A binder for dynein light chain faced a mixed chemical problem. The site combined strands, a helix and loops, with oily side chains lying close to charged ones. Covering such a surface means displacing water, which is favorable over hydrocarbon but costly for any polar group left without a partner. All structures and binding outcomes here were computed rather than measured.

Target sequence: MENRREGDAKGEKAPEPQEKQKRKTQEGCSASGGTAGVRASQGKVCIRAADMPAKMQMRAFRCAQEVLAGMPKLESKRLAQTLKKEFDSRCGPAWHCIVGTSFGSYVTHSLGGFLYFSIDKVHILLFKTAVERLEP

The starting minibinder, 72 residues long, was the first baseline: MAFKYIPPDDPEEILKNHKVKEVRYRFKDEDELEEAWERIKEKYPDKILFAEVELGKEGGKEVIILTLYLRQ

Predicted starting complex, target first:
């Protein structure tokens, strides 16, 4: 299979699935399996619902993982506050965040401003709403 | 482009009640993932039930692992 030297201007390089490496045994591809070759000390992120650019999602995941790693016991308000402040600062207001192990929710959000994910048993809902004029 | 993903059911219920195919992608960073996402969705139209993301390192380099759970 020739590669490397393909000078396609459009770069049709759709990333290839791990299926090519599958010829090894079944390790690393289990639905409940670990990711032994890429073991991070942080929990896996489960994306449960999203309307948000991928870069913003990754920012939320990294921020949440970093905060949780410094938290021997879950402090839901602290995690929620951190995520809200990060997103208000980086992406503009107004963001809202709810953190817990069990809750229901139903919210209205701005287009591209909605993310619901979990890390282990911690569920995190992060969403943006419209901001009114900032006149004093 | 928005990375949009809305599963039909709760992931735990999906895994409990259905057989799924697992497909994994590796990316060096968010830019690579974002560029690839539309093509991945086109490759599996209406087949993605839910997804998991793992942010880790391989050989000291950062890596993003995206695992898709596809309807059989």
């Amino acid at each position: 299979m020739e590669n490397r030297r393909e000078g396609d201007a459009k770069g049709e390089k759709a990333p290839e699935p791990q299926e090519k490496q599958k010829r090894k045994t079944q390790e690393g591809c289990s639905a409940s399996g670990g990711t032994a070759g890429v073991r991070a000390s942080q929990g896996k992120v489960c994306i449960r619902a999203a309307d948000m650019p991928a870069k913003m999602q990754m920012r939320a995941f990294r921020c949440a993982q970093e905060v949780l790693a410094g938290m021997p016991k879950l402090e839901s308000k602290r995690l929620a506050q951190t995520l809200k402040k990060e997103f208000d600062s980086r992406c503009g207001p107004a963001w809202h965040c709810i953190v817990g192990t069990s809750f229901g929710s139903y919210v209205t959000h701005s287009l591209g401003g909605f993310l619901y994910f979990s890390i282990d048993k911690v569920h995190i809902l992060l969403f943006k709403t419209a901001v009114e004029r900032l006149e004093p | 482009m928005a990375f949009k993903y809305i599963p039909p059911d709760d992931p735990e219920e999906i895994l409990k009640n259905h057989k799924v195919k697992e497909v994994r992608y590796r990316f060096k960073d968010e830019d690579e993932l974002e560029e690839a996402w539309e093509r991945i969705k086109e490759k599996y139209p209406d087949k993605i039930l839910f997804a998991e993301v793992e942010l880790g390192k391989e050989g000291g380099k950062e890596v993003i692992i995206l695992t898709l759970y596809l309807r059989q």

## Round 1: E30Y+E58K

E30Y+E58K seemed to diminish predicted affinity sharply. On the binder's second helix, E30 had rested against target K55 and M58 and formed a salt bridge with target R62, while binder E58 had no stable partner. The variant could not be placed reliably. Losing the charge pair was a plausible cause, although both swaps made the binder less negative.

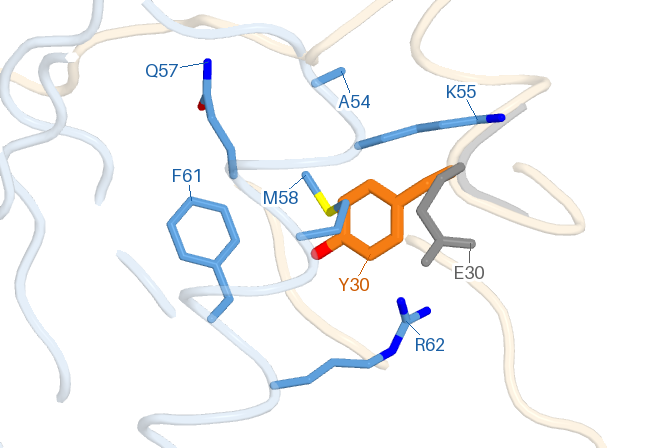
E30Y is shown with the old side chain in gray, the new one in orange, and target residues including K55, M58 and R62 in blue. Each close-up shows one of several predicted models, with close polar atoms joined by dashes; some don't hold up in repeat predictions, and the text doesn't count them.

## Round 2: V53A+I64F

With V53A+I64F, the binder was predicted to be a far looser partner. Its V53 had shared a backbone hydrogen bond with target V45 and nestled among target I47, M58 and F61, while its I64 grazed M58. No dependable complex emerged. Alanine may have underfilled this oily patch, or phenylalanine may have crowded its edge.

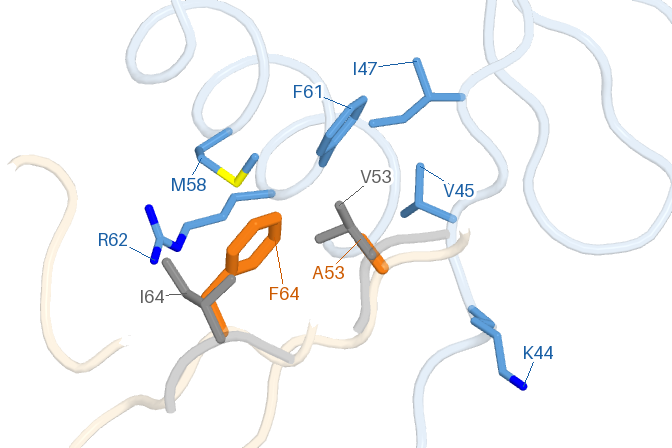
V53A+I64F is shown near target V45, I47, M58 and F61.

## Round 3: Y25R+D31Y

The affinity prediction for Y25R+D31Y pointed down. Binder Y25 had lain against target P15 and P17, but arginine found no lasting contact. At binder position 31, tyrosine still touched target K55 but could not reproduce the aspartate's salt bridge. The binder shifted, bringing its E34 against target P53 and taking its V23 off P17. Losing either the ring's contact with proline or the charge pair could have explained the decline.

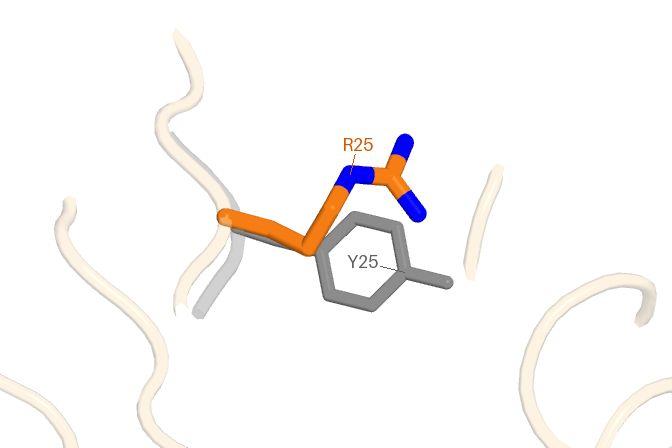
Y25R is shown with no target residue close enough to be drawn.

## Round 4: E30R+E52D+E54Q

For E30R+E52D+E54Q, the modelled strength of binding shrank greatly. Binder E30 and E52 had formed salt bridges with target R62 and K44, respectively, and binder E54 also lay against K44. The variant had no trustworthy placement. Reversing one charge, shortening another acidic side chain and neutralizing a third probably spoiled the match to these basic residues.

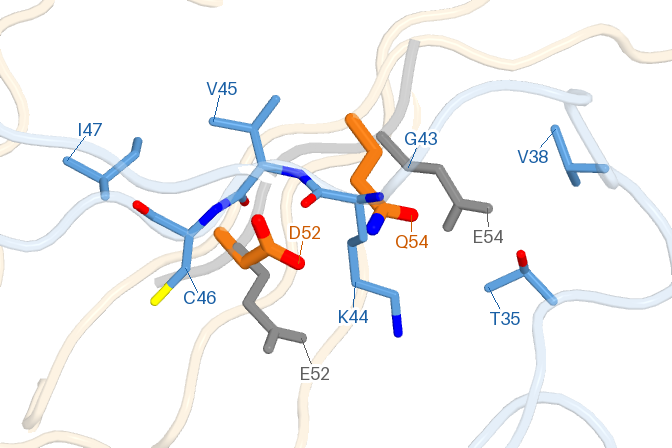
E52D+E54Q is shown around target K44, V45 and C46.

## Round 5: E30R+E58M

E30R+E58M meant, in short, much worse predicted binding. Binder position 58 had lacked a steady partner, whereas arginine at 30 would have replaced attraction to target R62 with repulsion. This strengthened the case for E30, but the swap was not isolated and the bound arrangement remained uncertain.

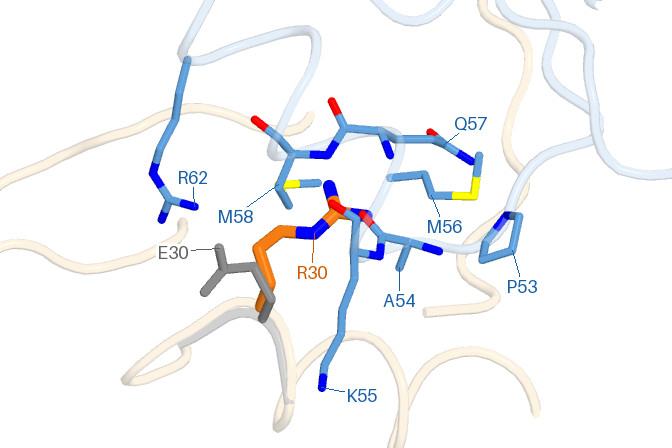
E30R is shown beside target K55, M58 and R62.

## Round 6: A2S+F3Q

A2S+F3Q appeared to enhance predicted affinity, and both swaps entered the baseline. Binder F3 had leaned on target A54 and Q57, with hydrogen bonds from its backbone to target M52 and Q57. Glutamine instead met target H109, and serine gave up the faint contacts of binder A2. As the binder shifted, its P8 reached target Y116. The benefit may have come from relocating the amino-terminal segment as a whole.

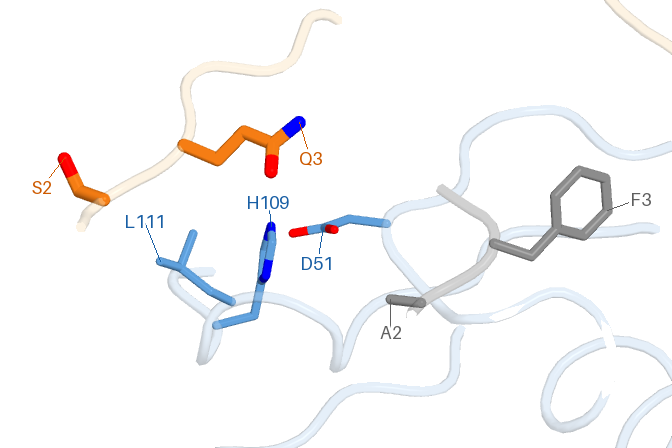
A2S+F3Q is shown with target D51, H109 and L111.

## Round 7: P11Y+E30Y+L55E

Once P11Y+E30Y+L55E was built in, the target was expected to hold the binder far more loosely. Binder P11 had fitted against target C46 and R48, and binder E30 and L55 had both met target M58 and R62. No reliable geometry resulted. Added bulk at 11, the missing acid at 30 and a charge beside oily M58 were all possible causes.

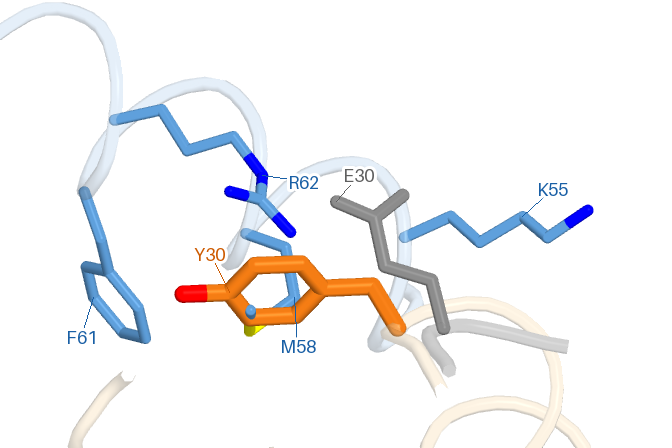
E30Y is shown among target K55, M58, F61 and R62.

## Round 8: E22D+F50Y

Computed affinity moved down with E22D+F50Y. Binder E22 had only brushed target K20, and the shorter aspartate kept no regular contact. Tyrosine at binder position 50 lay against target C46 just as phenylalanine had. The binder moved, but the contacts did not clearly explain the decline.

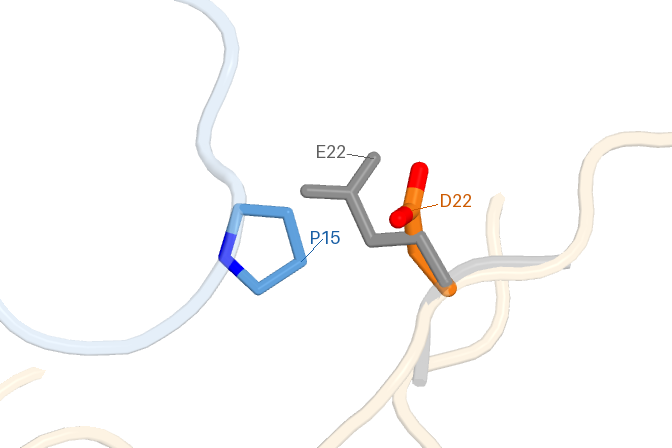
E22D is shown with target P15.

## Round 9: D10V+P11A

Predicted binding weakened greatly for D10V+P11A. Binder D10 had formed a salt bridge with target R48, while binder P11 covered both R48 and target C46. Their replacements merely skimmed R48, and binder P8 left target Y116 as the complex rearranged. Arginine offers both a charged tip and a hydrocarbon stem, and these swaps probably served both less well.

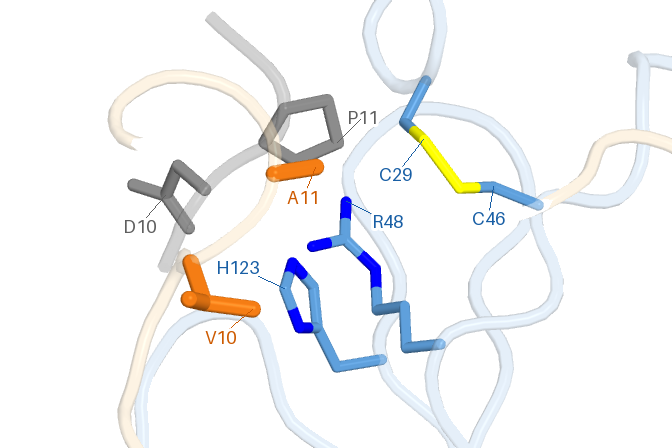
D10V+P11A is shown near target C46, R48 and H123.

## Round 10: P8R+V20A

The forecast for P8R+V20A was essentially unchanged binding, so the baseline stayed. Binder P8 had touched target R48 and Y116, whereas arginine settled on neither, and binder position 20 was unengaged before and after. Binder E52 also slipped off target C46. Apparently these contacts were dispensable in this design.

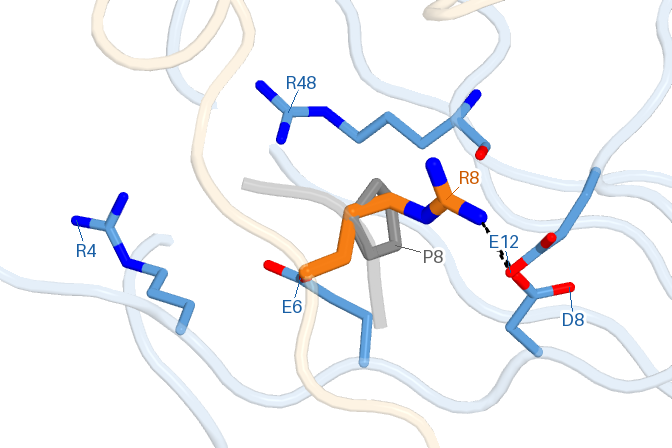
P8R is shown with target R4, E6, D8, E12 and R48.

## Round 11: W37Y+P45R

W37Y+P45R seemed to raise modelled affinity, and the pair was carried forward. Binder W37 had rested on target A54. In a shifted complex, tyrosine kept that contact and also lay against target Q57, forming a hydrogen bond with it. Binder position 45 had no consistent partner in either form. A hydroxyl suited to glutamine's amide offered the simplest explanation, although W37Y was never tested alone.

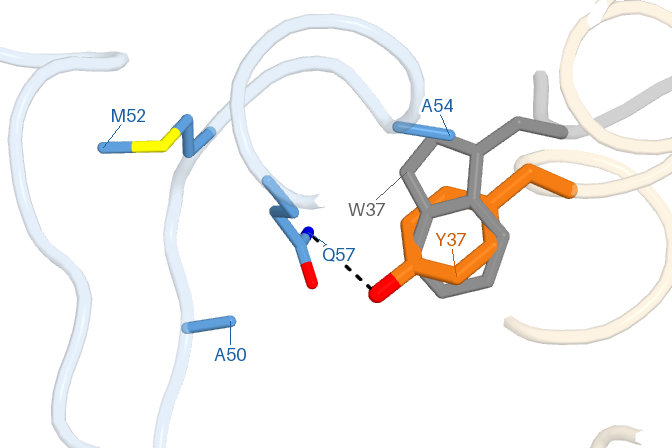
W37Y is shown beside target A54 and Q57.

## Round 12: Q3M+P8M+Y37R

Introducing Q3M+P8M+Y37R made the binder a much looser partner in the prediction. Arginine at binder position 37 lost the tyrosine's hold on target A54 and Q57 and only grazed target M52. Binder position 3 remained lightly engaged, binder position 8 went from unengaged to touching target Y116, and binder E34 moved from target K55 to A54, losing a hydrogen bond. The disruption along the binder's second helix may have outweighed the new contacts.

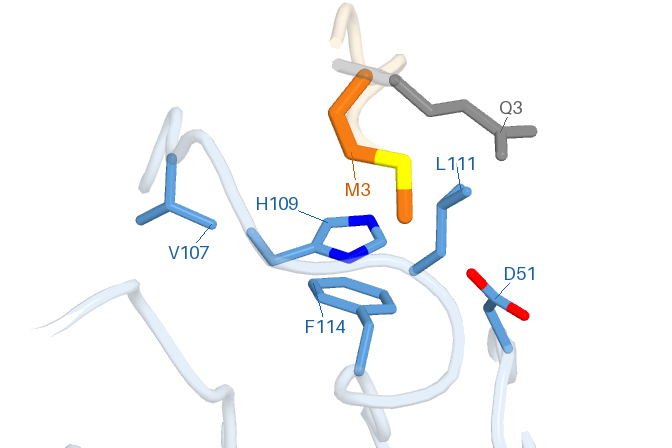
Q3M is shown near target V107, H109 and F114.

## Round 13: E38R+K43R+K57L

The affinity prediction stayed about level for E38R+K43R+K57L, and the swaps were not kept. None of the original side chains had engaged the target consistently. Afterward, binder R43 and L57 just reached target P17 and R39, respectively, and binder Y5 met target S105. These peripheral changes apparently mattered little, even with a charge reversal among them.

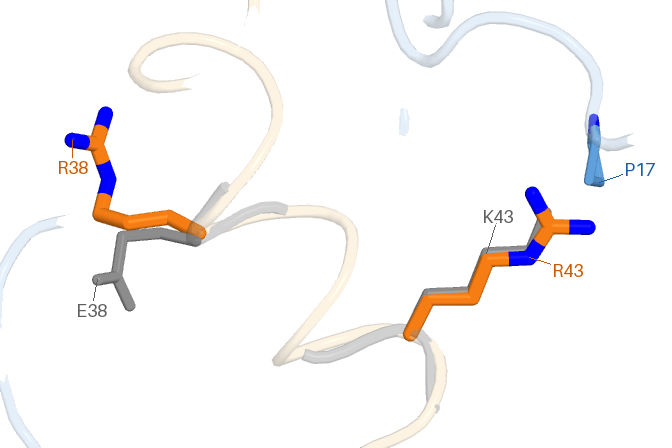
E38R+K43R is shown with target P17.

## Round 14: E30P+E34Q

For E30P+E34Q, computed binding strength fell steeply. Proline preserved the contacts of binder E30 with target K55 and M58 but lost the salt bridge to target R62. Binder E34 had hydrogen-bonded to the backbone of target A54 and K55, whereas glutamine held only A54. Binder E52 also ceased to lie against target K44. Removing two acids beside a basic helix was a likely cause, though proline could also have strained the binder's own helix.

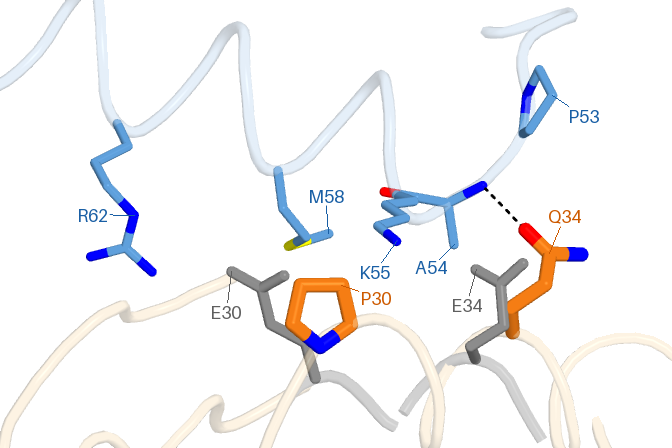
E30P+E34Q is shown alongside target A54, K55, M58 and R62.

## Round 15: K4S+Y5E+G56A

The verdict on K4S+Y5E+G56A was better predicted binding, and all three swaps joined the baseline. Binder K4 had made only glancing contacts. Serine paired its backbone with that of target V107, hydrogen-bonded to target H109 and sat against target F114. Binder E5 retained the tyrosine's contact with target Y106, and binder position 56 stayed unengaged.

In the shift, binder M1 reached H109 and binder P7 met target R48 and A49, while binder Y37 and E52 no longer pressed against target Q57 and K44, respectively. A small polar residue may have let the strands approach more closely, but its contribution was not isolated.

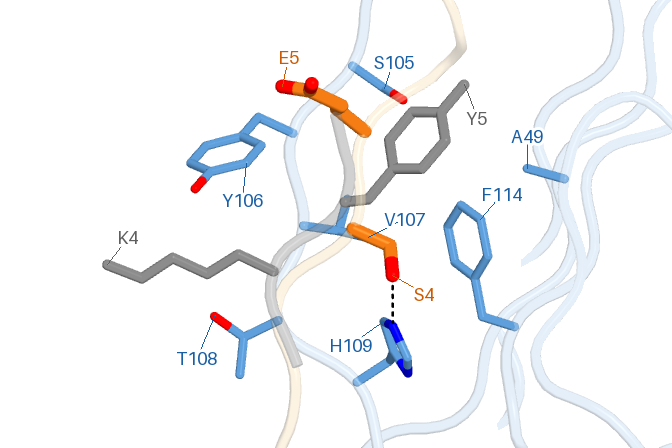
K4S+Y5E is shown with target Y106, V107, H109 and F114.

## Round 16: K16R+A51M+K57L

K16R+A51M+K57L seemed to leave predicted affinity intact, and the baseline was retained. Like alanine, methionine at binder position 51 touched target I47 and shared a backbone hydrogen bond with it, an interaction that needs no particular side chain. Binder positions 16 and 57 remained without stable partners. Binder Y37 settled back against target Q57 while binder L55 left target M58, changes that may have offset each other.

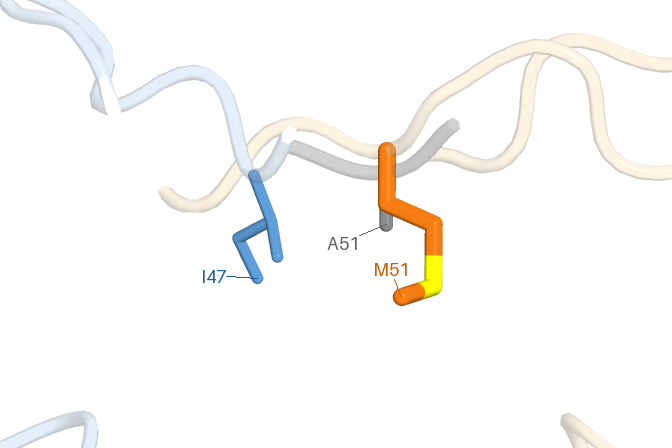
A51M is shown next to target I47.

## The resulting design

The best design came from round 15 and carried A2S+F3Q+K4S+Y5E+W37Y+P45R+G56A. It was predicted to bind far better than the start, with a confidently modelled interface.

Final sequence: MSQSEIPPDDPEEILKNHKVKEVRYRFKDEDELEEAYERIKEKYRDKILFAEVELAKEGGKEVIILTLYLRQ

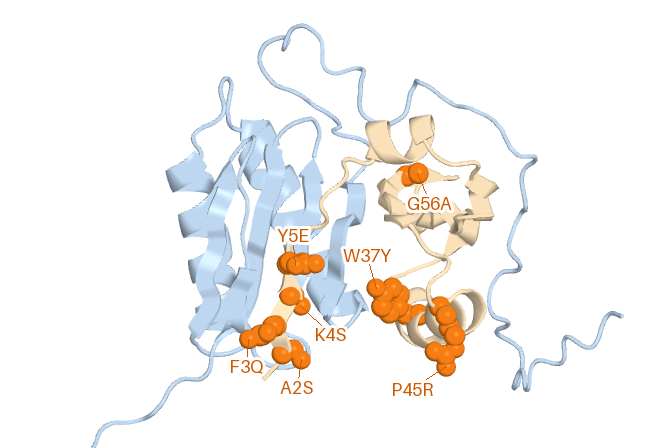
The whole final complex is shown with the target in pale blue, the binder in pale orange, and side chains that differ from the start as orange spheres.

The predictions favored backbone pairing in two places: binder A51 and V53 with target I47 and V45, and binder S2 and S4 with target H109 and V107. Polar residues at binder positions 2 to 5, including the two small serines, accompanied the latter arrangement. Hydrophobic binder residues L33, V53, L55 and I64 covered the patch around target M58, and tyrosine at binder position 37 supplied both a ring for target A54 and a hydrogen bond for target Q57.

Around that core, the predictions favored acids facing the target's bases: binder D10 with R48, E30 and E62 with R62, D31 with K55, and E52 with K44. Binder P11 and E34 added contact with target R48 and hydrogen bonds to the target's helix, respectively. Every variant that replaced E30 fared far worse, though each carried other swaps too. With that same caution, the changes to avoid were removing the paired acids, shrinking or charging the hydrophobic contacts, and putting arginine in place of the binder's aromatic residues at 25 or 37.